# Side-chain swaps in a minibinder against Motilimonas acylphosphatase

A glutamate projects from a helix beside an exposed β-strand in acylphosphatase from Motilimonas, marking the site where a 94-residue minibinder is modelled. All structures here are computed, and every verdict on binding is a prediction drawn from a modelled interface rather than a measurement.

Target sequence: MAHIGVEVLVSGVVQGVGFRFFTTREAEKLEITGHVSNLADGDVRVEAYGDPANIKTLLAWLEHGPNSAKVAHLVAKEIPFKQVHAFTVE

Starting binder sequence: MVLHEEVADSSSGLRIRVRFFASGTLRIGITSLRRGREVGYIVAPLPERFAKRLIEEVKEIHRREAPAGDVSAILRALKRAVKAAQRRLARAQQ

Computed backbone of the complex, before any changes:
Amino acid sequence: MAHIGVEVLVSGVVQGVGFRFFTTREAEKLEITGHVSNLADGDVRVEAYGDPANIKTLLAWLEHGPNSAKVAHLVAKEIPFKQVHAFTVE
Amino acid sequence: MVLHEEVADSSSGLRIRVRFFASGTLRIGITSLRRGREVGYIVAPLPERFAKRLIEEVKEIHRREAPAGDVSAILRALKRAVKAAQRRLARAQQ
């Protein structure tokens, strides 16, 4: 299967609760590359590249996040695959 | 449990499926029929102060997948689903 990319915006109580750390951990388990960042408006943005099945698993996790977070709203959009070598916090 | 669902296809080859769940959550999925997969989705609670935001997000997904395509059938299905969900929430609060 060809790899895909997704862009995800996560809203709610999602900053200052370990969201980026746990997202990195989940992505690494799933062999997903990309990055996660906090946005100025309080949202978290995830850019993820990998196998479609593993991306689907990550998305399902992001809909709830870590126990310390409260995800109120999520938007996911497919984007073109980009070759990157790791999953980082930005 | 799904309490309400709307489905529509655009002439541009995109399908919207909007489901409202007993949890109070709306899930809006957009599938590319040509590519055979969901190319974007939104999960949000209702009643939604974000109705305008939902419309703009659906338009953006549509524009990425079918920039010249007519989005009107997709938006009509979204609006019907949002109205139905709002009515259900209003009744539950009476």
């Amino acid at each position: 299967m060809a790899h895909i990319g997704v862009e995800v915006l996560v809203s709610g109580v999602v900053q200052g609760v370990g969201f980026r750390f746990f997202t990195t951990r989940e992505a690494e388990k799933l062999e997903i590359t990309g990055h996660v960042s906090n946005l100025a408006d309080g949202d978290v943005r995830v850019e993820a590249y990998g196998d479609p099945a593993n991306i689907k698993t990550l998305l399902a996790w992001l809909e709830h996040g870590p126990n310390s977070a409260k995800v109120a709203h999520l938007v996911a959009k497919e984007i073109p695959f980009k070759q990157v070598h790791a999953f980082t916090v930005e | 449990m799904v309490l309400h669902e709307e489905v529509a296809d655009s002439s541009s080859g995109l399908r919207i499926r909007v489901r409202f769940f007993a949890s109070g959550t709306l899930r809006i999925g957009i599938t590319s029929l040509r590519r055979g997969r969901e190319v974007g989705y939104i999960v949000a609670p209702l009643p939604e102060r974000f109705a305008k935001r939902l419309i703009e997000e659906v338009k953006e997904i549509h524009r990425r997948e079918a920039p010249a395509g007519d989005v009107s059938a997709i938006l009509r299905a979204l609006k019907r689903a949002v109205k139905a969900a709002q009515r259900r929430l209003a009744r539950a609060q009476q």

That glutamate is target E63. In the starting model, the binder's fourth strand pairs with the target strand, with binder V39, Y41 and V43 making backbone hydrogen bonds to target E78, A76 and L74, respectively. Binder Y41 also hydrogen-bonds to target E63, while the binder's first helix lies across target H73, V75 and K77.

Each mutant is built on the best design so far and compared with it. Swaps are always in the binder, and target residues are labelled as such.

## 1. E38N and P45Y

The mutant carrying E38N and P45Y is predicted to bind far less well than the starting design. These positions lie toward opposite ends of the pairing strand, where E38 grazes target E78 and P45 grazes target A72. The mutant cannot be placed reliably on the target, and such faint original contacts do not explain why.

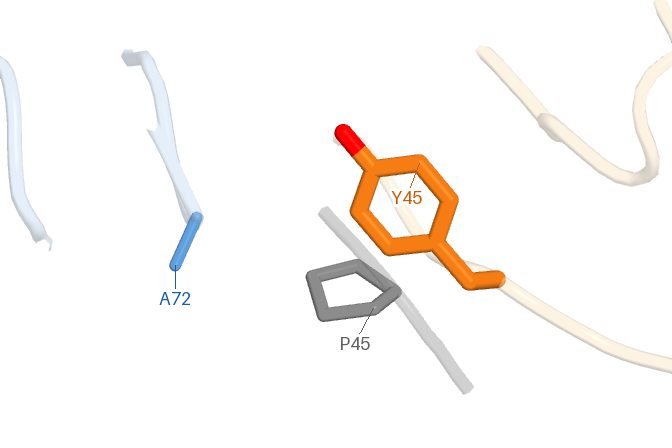
P45Y beside target A72, with the mutant overlaid on the earlier pose, the old side chain in gray, the new one in orange and the target in blue. The close-ups each come from a single predicted structure, whose polar contacts are dashed; a bond that most other predictions lack is treated as absent in the text.

## 2. R35L and L54I

For R35L with L54I, the computed effect on binding is negative. R35, in a loop, forms a salt bridge with target E78, whereas the uncharged leucine makes no lasting contact. Position 54, in the first helix, stays off the interface with either residue. P45 now rests against target A72, but the lost charge pair plausibly matters more.

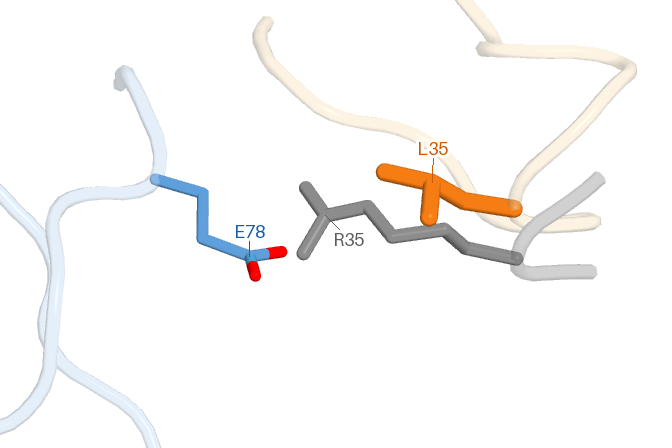
R35L near target E78.

## 3. Y41F and I42K

The predicted change in binding for Y41F and I42K is a large decrease. Y41 nestles against target L59, L74 and A76 and offers its hydroxyl to target E63, while I42 covers target V75. Phenylalanine lacks that hydroxyl, and lysine brings charge to a nonpolar contact. Either could contribute, but the mutant has no dependable pose to inspect.

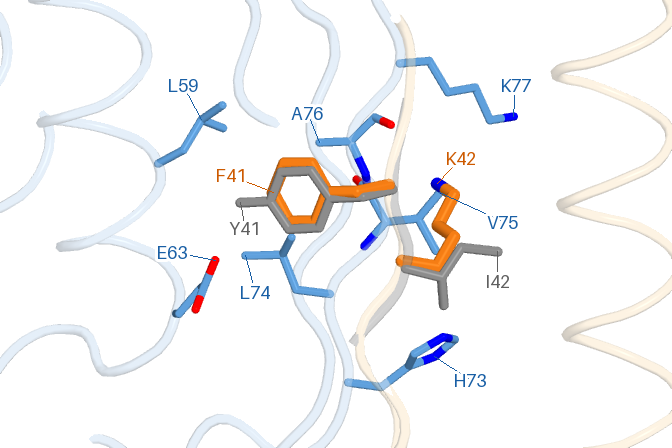
Y41F and I42K overlaid on the earlier pose, near target L59, E63, L74, V75 and A76.

## 4. A44K, E57N and E60F

With A44K, E57N and E60F, the binder is expected to fall far short of the best design so far. Strand residue A44 sits against target H73. In the first helix, E57 touches target V75 and pairs with target K77, which E60 only brushes. The mutant's placement is uncertain, though removing two acids and adding a lysine may suit this lysine-bearing surface poorly.

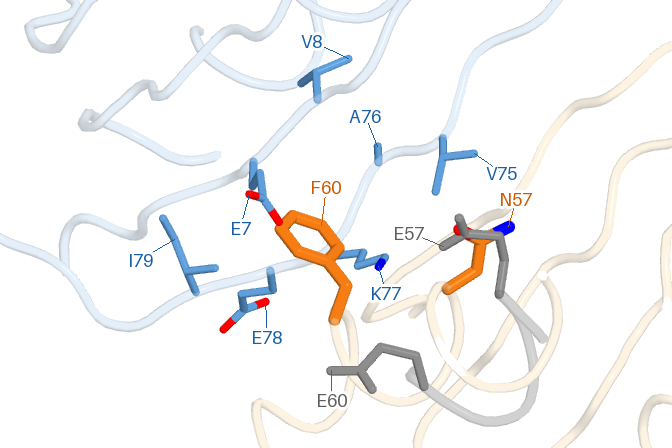
E60F and E57N overlaid on the earlier pose, near target V75, K77 and E78.

## 5. A44S and L54K

The computed outcome of A44S with L54K is strongly negative for binding. Serine makes the small contact with target H73 more polar, and lysine replaces a helix leucine that has no lasting target contact. No credible complex emerges. If L54 helps hold the binder's helix in place, a charge there could do indirect harm, but the contacts cannot show this.

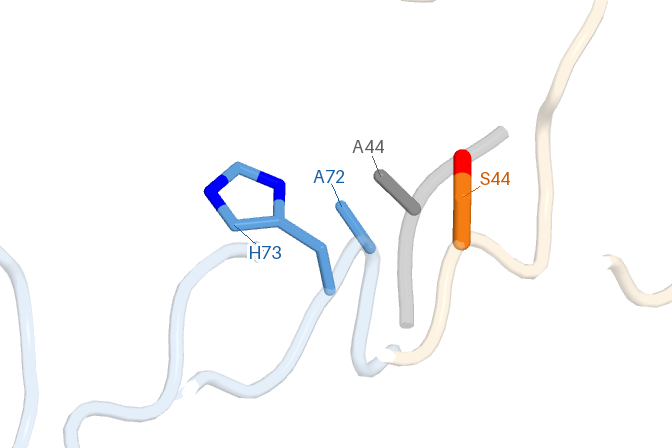
A44S beside target A72 and H73.

## 6. I42E and R53L

For I42E and R53L, predicted binding drops sharply. I42 covers target V75, and helix residue R53 leans on target H73 while forming a salt bridge with target D43. The swaps put an acid at a nonpolar contact and remove the charge from an ion pair. Both are plausible costs, although the model settles on no reliable arrangement. The starting design remains the best so far.

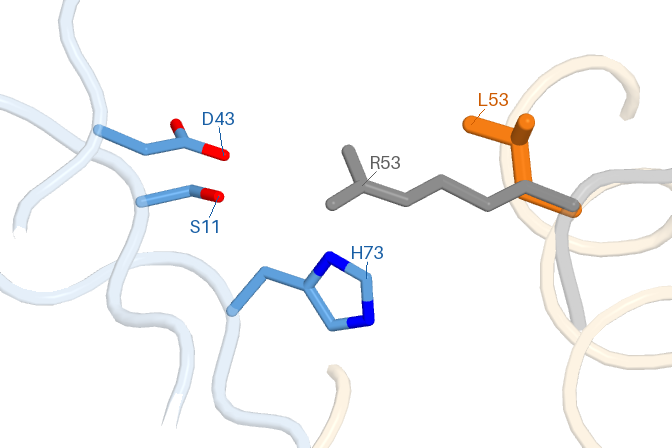
R53L overlaid on the earlier pose, near target S11, D43 and H73.

## 7. F21R, V39I and G40A

The mutant carrying F21R, V39I and G40A is predicted to outperform the starting design in binding. F21, on the second strand, has no lasting target contact, but arginine reaches target E63 and forms a salt bridge. I39 keeps the backbone bond to target E78. The methyl group of A40 rests against target K77, which glycine scarcely reaches.

The new contacts appear to outweigh the loss of the Y41 hydrogen bond to target E63 and of packing by E57 and I61 on target V75 and K77, respectively. No single swap can be credited, and all three are carried forward.

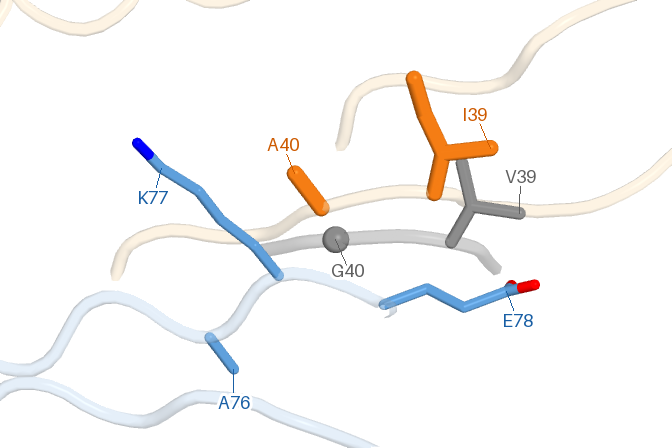
V39I and G40A alongside target A76, K77 and E78.

## 8. R21D, I42P and E57W

Computed against this new reference, R21D, I42P and E57W are strongly unfavorable for binding. Aspartate puts a like charge where R21 pairs with target E63. Proline removes a backbone NH within the pairing strand, where I42 touches target H73 and V75. Tryptophan replaces a glutamate that now hydrogen-bonds to target H73. With no trustworthy pose, these possible costs cannot be separated.

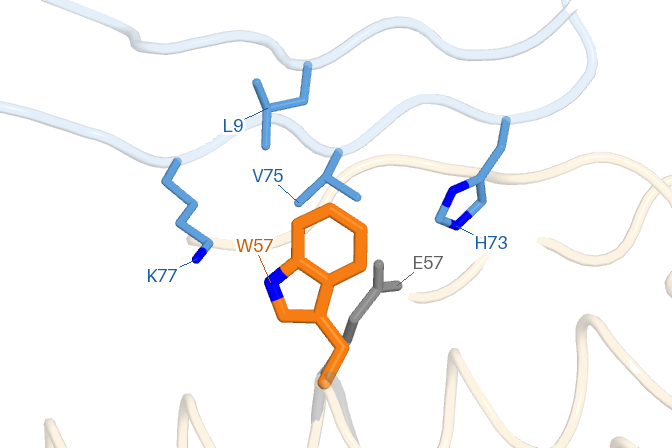
E57W overlaid on the earlier pose, near target L9, H73, V75 and K77.

## 9. V43Y and P45R

The predicted change in binding for V43Y and P45R is a large increase. Y43 keeps valine's backbone bond to target L74 and its contact with target E63, and adds packing against target L74. P45 merely rests on target A72. Arginine keeps that contact and adds hydrogen bonds to target H64 and the backbones of target V71 and A72.

Unlike proline, arginine has a backbone NH to offer, so the gain may partly reflect longer strand pairing. Y41 regains its bond to target E63, while R21 loses its salt bridge and A44 leaves target H73. Both swaps are kept.

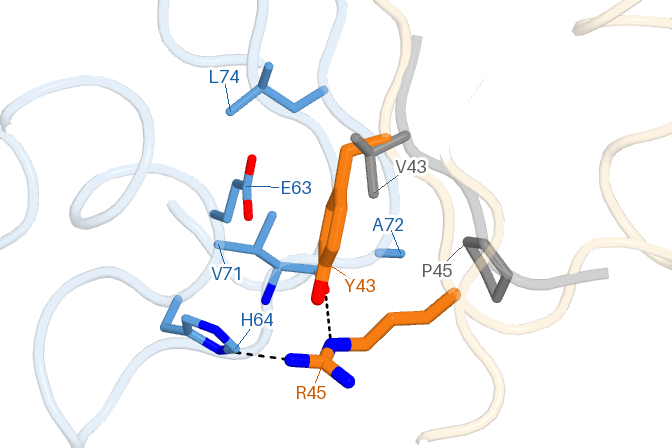
V43Y and P45R among target E63, H64, V71, A72 and L74.

## 10. E38D and I42A

With E38D and I42A, the binder is expected to perform far below the best design so far. Position 38 only grazes target E78 with either acid. A42 still touches target V75 but no longer reaches target H73. Nearby, A40 loses target K77, and Y41 loses target L59 and A76. The strand seems less snugly seated, despite new salt bridges from R27 to target E63 and R53 to target D43.

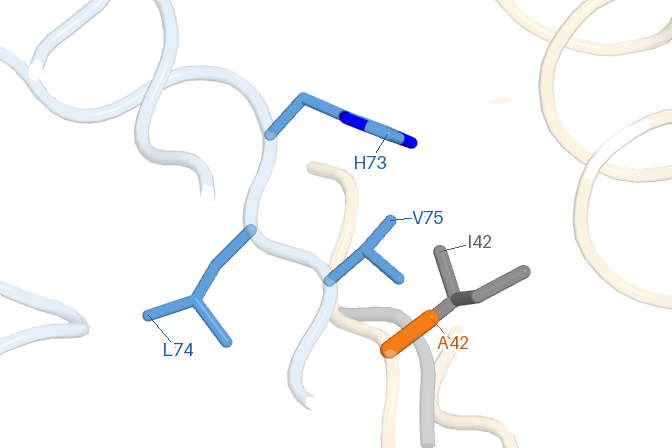
I42A facing target H73, L74 and V75.

## 11. R35Y and I42L

The computed effect of R35Y with I42L on binding is strongly negative. R35 by now only skims target E78, and tyrosine makes no lasting contact. L42 keeps target V75 but loses target H73, as does E57, although R53 gains a salt bridge to target D43. Leucine matches isoleucine in size, so shape may matter here, but these modest changes do not fully explain the drop.

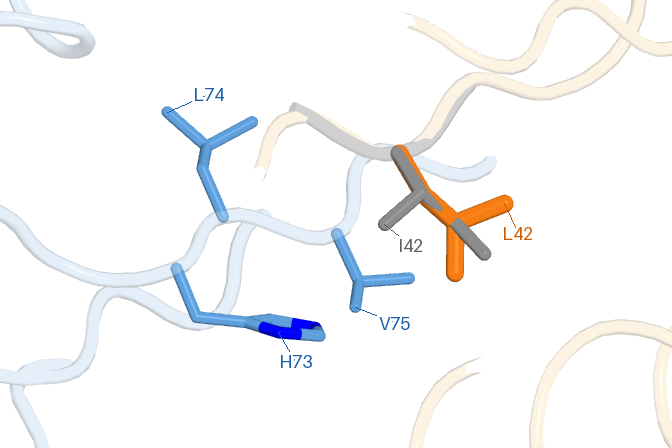
I42L facing target H73, L74 and V75.

## 12. I39V, I42Y and R53K

For I39V, I42Y and R53K, the prediction is a large decrease in binding. V39 preserves the backbone bond to target E78. Y42 touches target V75 but not target H73, and K53 gives up arginine's hydrogen bonds to target S11 and H73. As in mutant 10, A40 and Y41 lose packing. New salt bridges from R27 to target E63 and E57 to target K77 apparently cannot compensate.

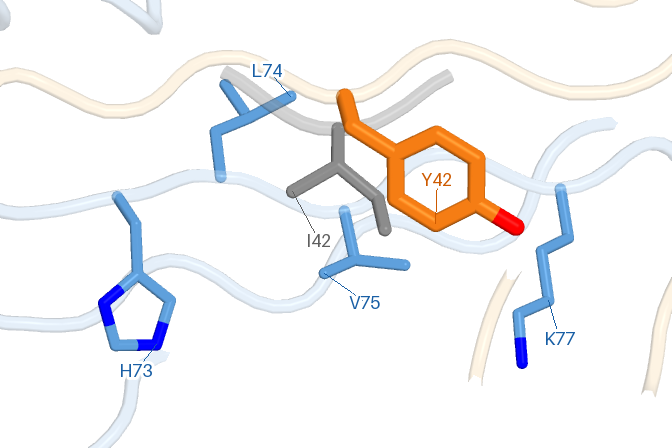
I42Y near target H73, L74, V75 and K77.

## 13. Y43K and R45L

The mutant carrying Y43K and R45L is predicted to roughly match the best design so far in binding. K43 trades tyrosine's packing against target L74 for a hydrogen bond to the backbone of target E63. L45 loses arginine's bonds to target H64 and V71 but still rests on target A72. Both backbone links, to target L74 and A72, survive, suggesting that strand pairing matters more here than the particular side chains. The swaps are not adopted.

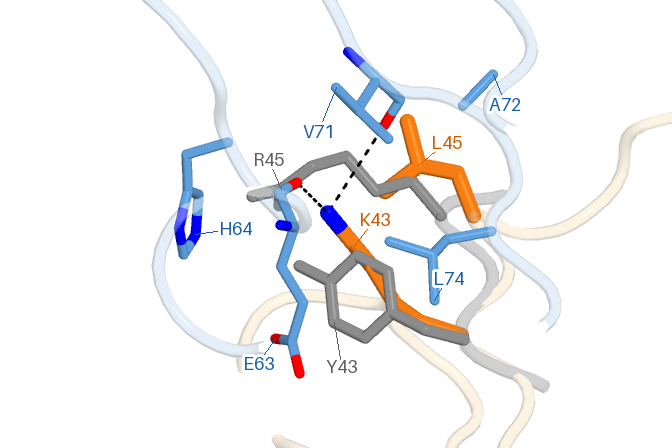
Y43K and R45L among target E63, H64, V71, A72 and L74.

## 14. R37Y and I39M

The computed outcome of R37Y with I39M is negative for binding. R37, early in the pairing strand, forms a salt bridge with target E78. Tyrosine lies against that glutamate and hydrogen-bonds to it, but offers no opposite charge. M39 keeps the backbone bond to the same residue, making the lost ion pair the most visible cost.

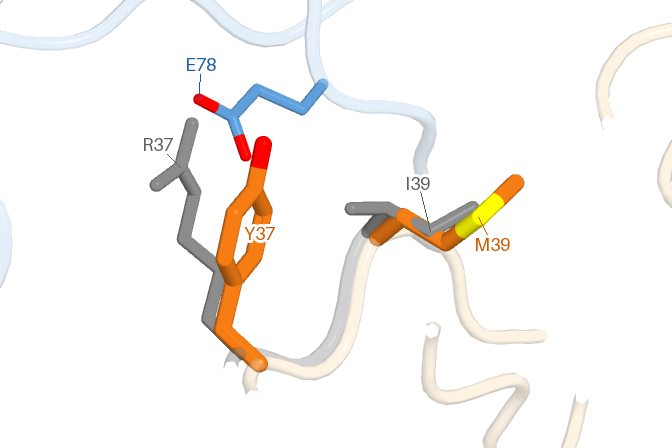
I39M and R37Y beside target E78.

## 15. R37H and I39Y

For R37H and I39Y, predicted binding decreases. Histidine, usually neutral, replaces the salt bridge to target E78 with a hydrogen bond and packing, while Y39 retains the backbone link. R53 gains target D43, and E57 loses its bond to target H73. Mutants 14 and 15 both suggest a preference for positive charge at 37, although both also remove a strand-favoring β-branched residue at 39.

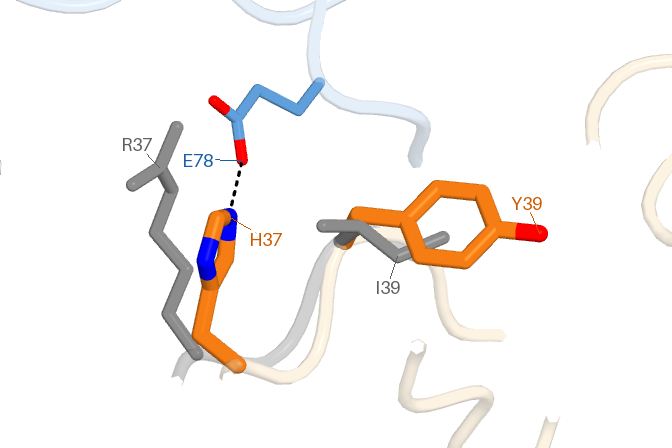
I39Y and R37H beside target E78.

## 16. A40I and R45F

With A40I and R45F, the binder is expected to bind far less well than the best design so far. Isoleucine adds bulk where A40 meets target K77, and phenylalanine cannot make arginine's side-chain hydrogen bonds around target H64 and V71. The mutant has no convincing placement. Mutant 13 tolerates losing those bonds, so crowding at either position is a more plausible explanation.

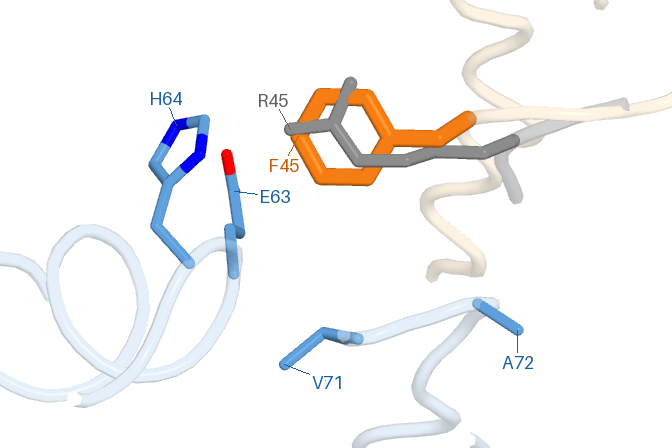
R45F near target E63, H64, V71 and A72.

## 17. A40G and R45P

The computed effect of A40G and R45P, both returns to starting residues, is negative for binding. Glycine only skims target A76 and K77. Proline still rests on target A72 but loses the backbone bond to it, along with the bonds to target H64 and V71. I42 and E57 also lose target H73. The contrast with L45 in mutant 13 supports a role for the backbone bond, though the accompanying swaps differ.

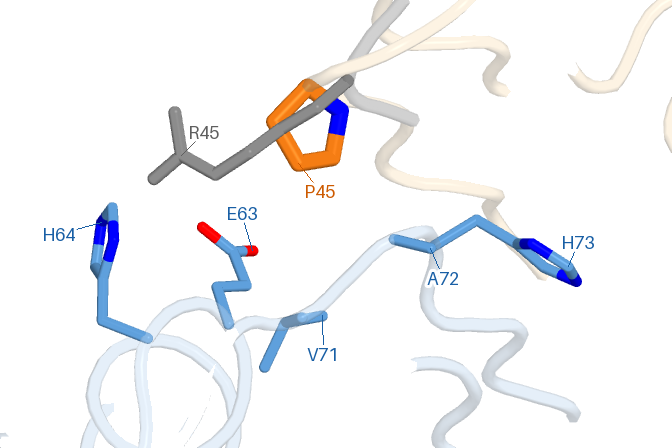
R45P near target E63, H64, V71, A72 and H73.

## 18. S72D and Q86Y

The predicted change in binding for S72D and Q86Y is an increase. Both lie in the binder's second helix, where neither original residue makes lasting target contact. D72 forms a salt bridge with target K77. Y86 lies against target A72 and H73 and hydrogen-bonds to the backbone of target A72.

Between them, binder L75 now meets target K77 and binder K79 meets target V75, while R45 gains a bond to the backbone of target E63. I42 and R53 lose packing against target H73, and R53 loses its bond to target S11. Engaging this helix appears to outweigh those losses, and both swaps are carried forward.

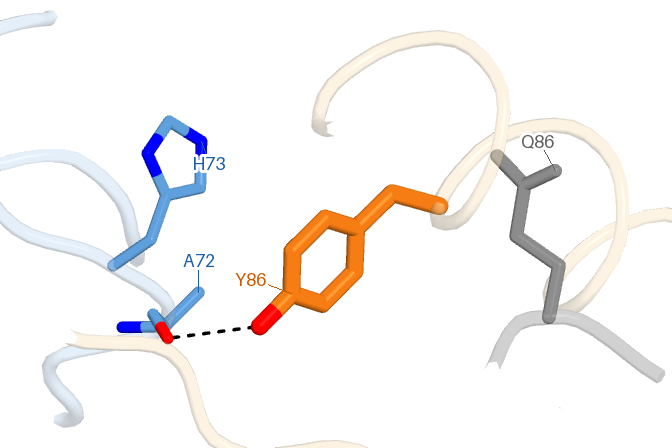
Q86Y beside target A72 and H73, with the old binder overlaid on the new pose.

## 19. Y41F and I42V

The mutant carrying Y41F and I42V is predicted to fall far below the best design so far in binding. F41 keeps tyrosine's nonpolar contacts and backbone bond, but touches target E63 without hydrogen-bonding to it. V42 keeps target V75 and adds target H73. The pose shifts: R45 loses its bonds to target E63 and H64, and D72 loses target K77, while R27 and Y43 gain contacts. The hydroxyl and the full isoleucine may help set the binder's position, but their roles are not separated.

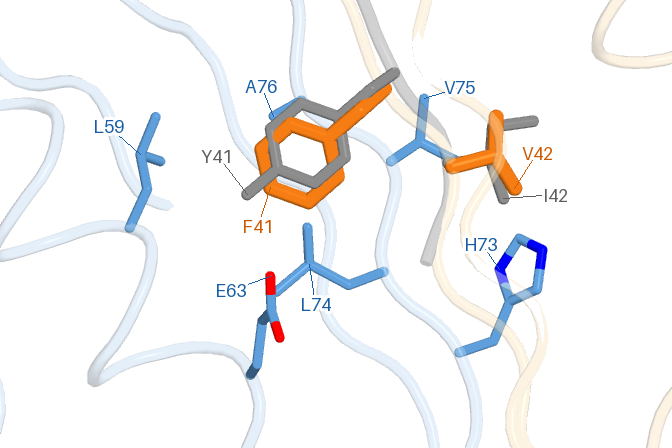
Y41F and I42V among target L59, E63, H73, L74, V75 and A76.

## The resulting design

The best design overall is mutant 18, which carries F21R, V39I, G40A, V43Y, P45R, S72D and Q86Y. Its interface is modelled with confidence, and it is predicted to bind far better than the starting design.

Final binder sequence: MVLHEEVADSSSGLRIRVRFRASGTLRIGITSLRRGREIAYIYARLPERFAKRLIEEVKEIHRREAPAGDVDAILRALKRAVKAAYRRLARAQQ

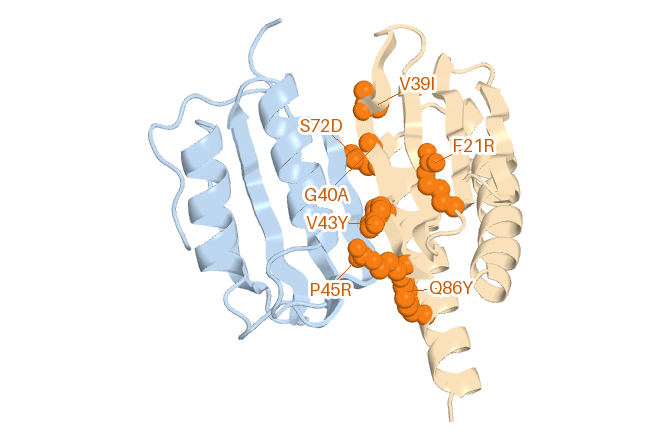
The whole final complex, with the target in pale blue, the binder in pale orange and side chains that differ from the start as orange spheres.

## What the predictions favor for this target

The predictions favor a binder strand paired along target A72 to E78, through backbone hydrogen bonds from binder positions 39, 41, 43 and 45. At its center they favor Y41, with its ring against target L59, L74 and A76 and its hydroxyl at target E63, and I42 over target V75. Every mutant replacing either fares far worse in the models, although each carries more than one swap.

Position 40 appears to suit a small alanine against target K77. Positions 43 and 45 allow more latitude, with tyrosine and arginine about equal to lysine and leucine. At the strand's other end, arginine at 37 complements target E78. The second helix can extend the interface with an acid at 72 for target K77, a tyrosine at 86 for target A72 and H73, and packing from L75, K79 and V82 between them.

The predictions argue against proline in the pairing strand, neutral replacements at 37 and, more tentatively, bulk at 40 or an aromatic ring at 45. Salt bridges gained elsewhere do not rescue the mutants whose central strand loses its packing.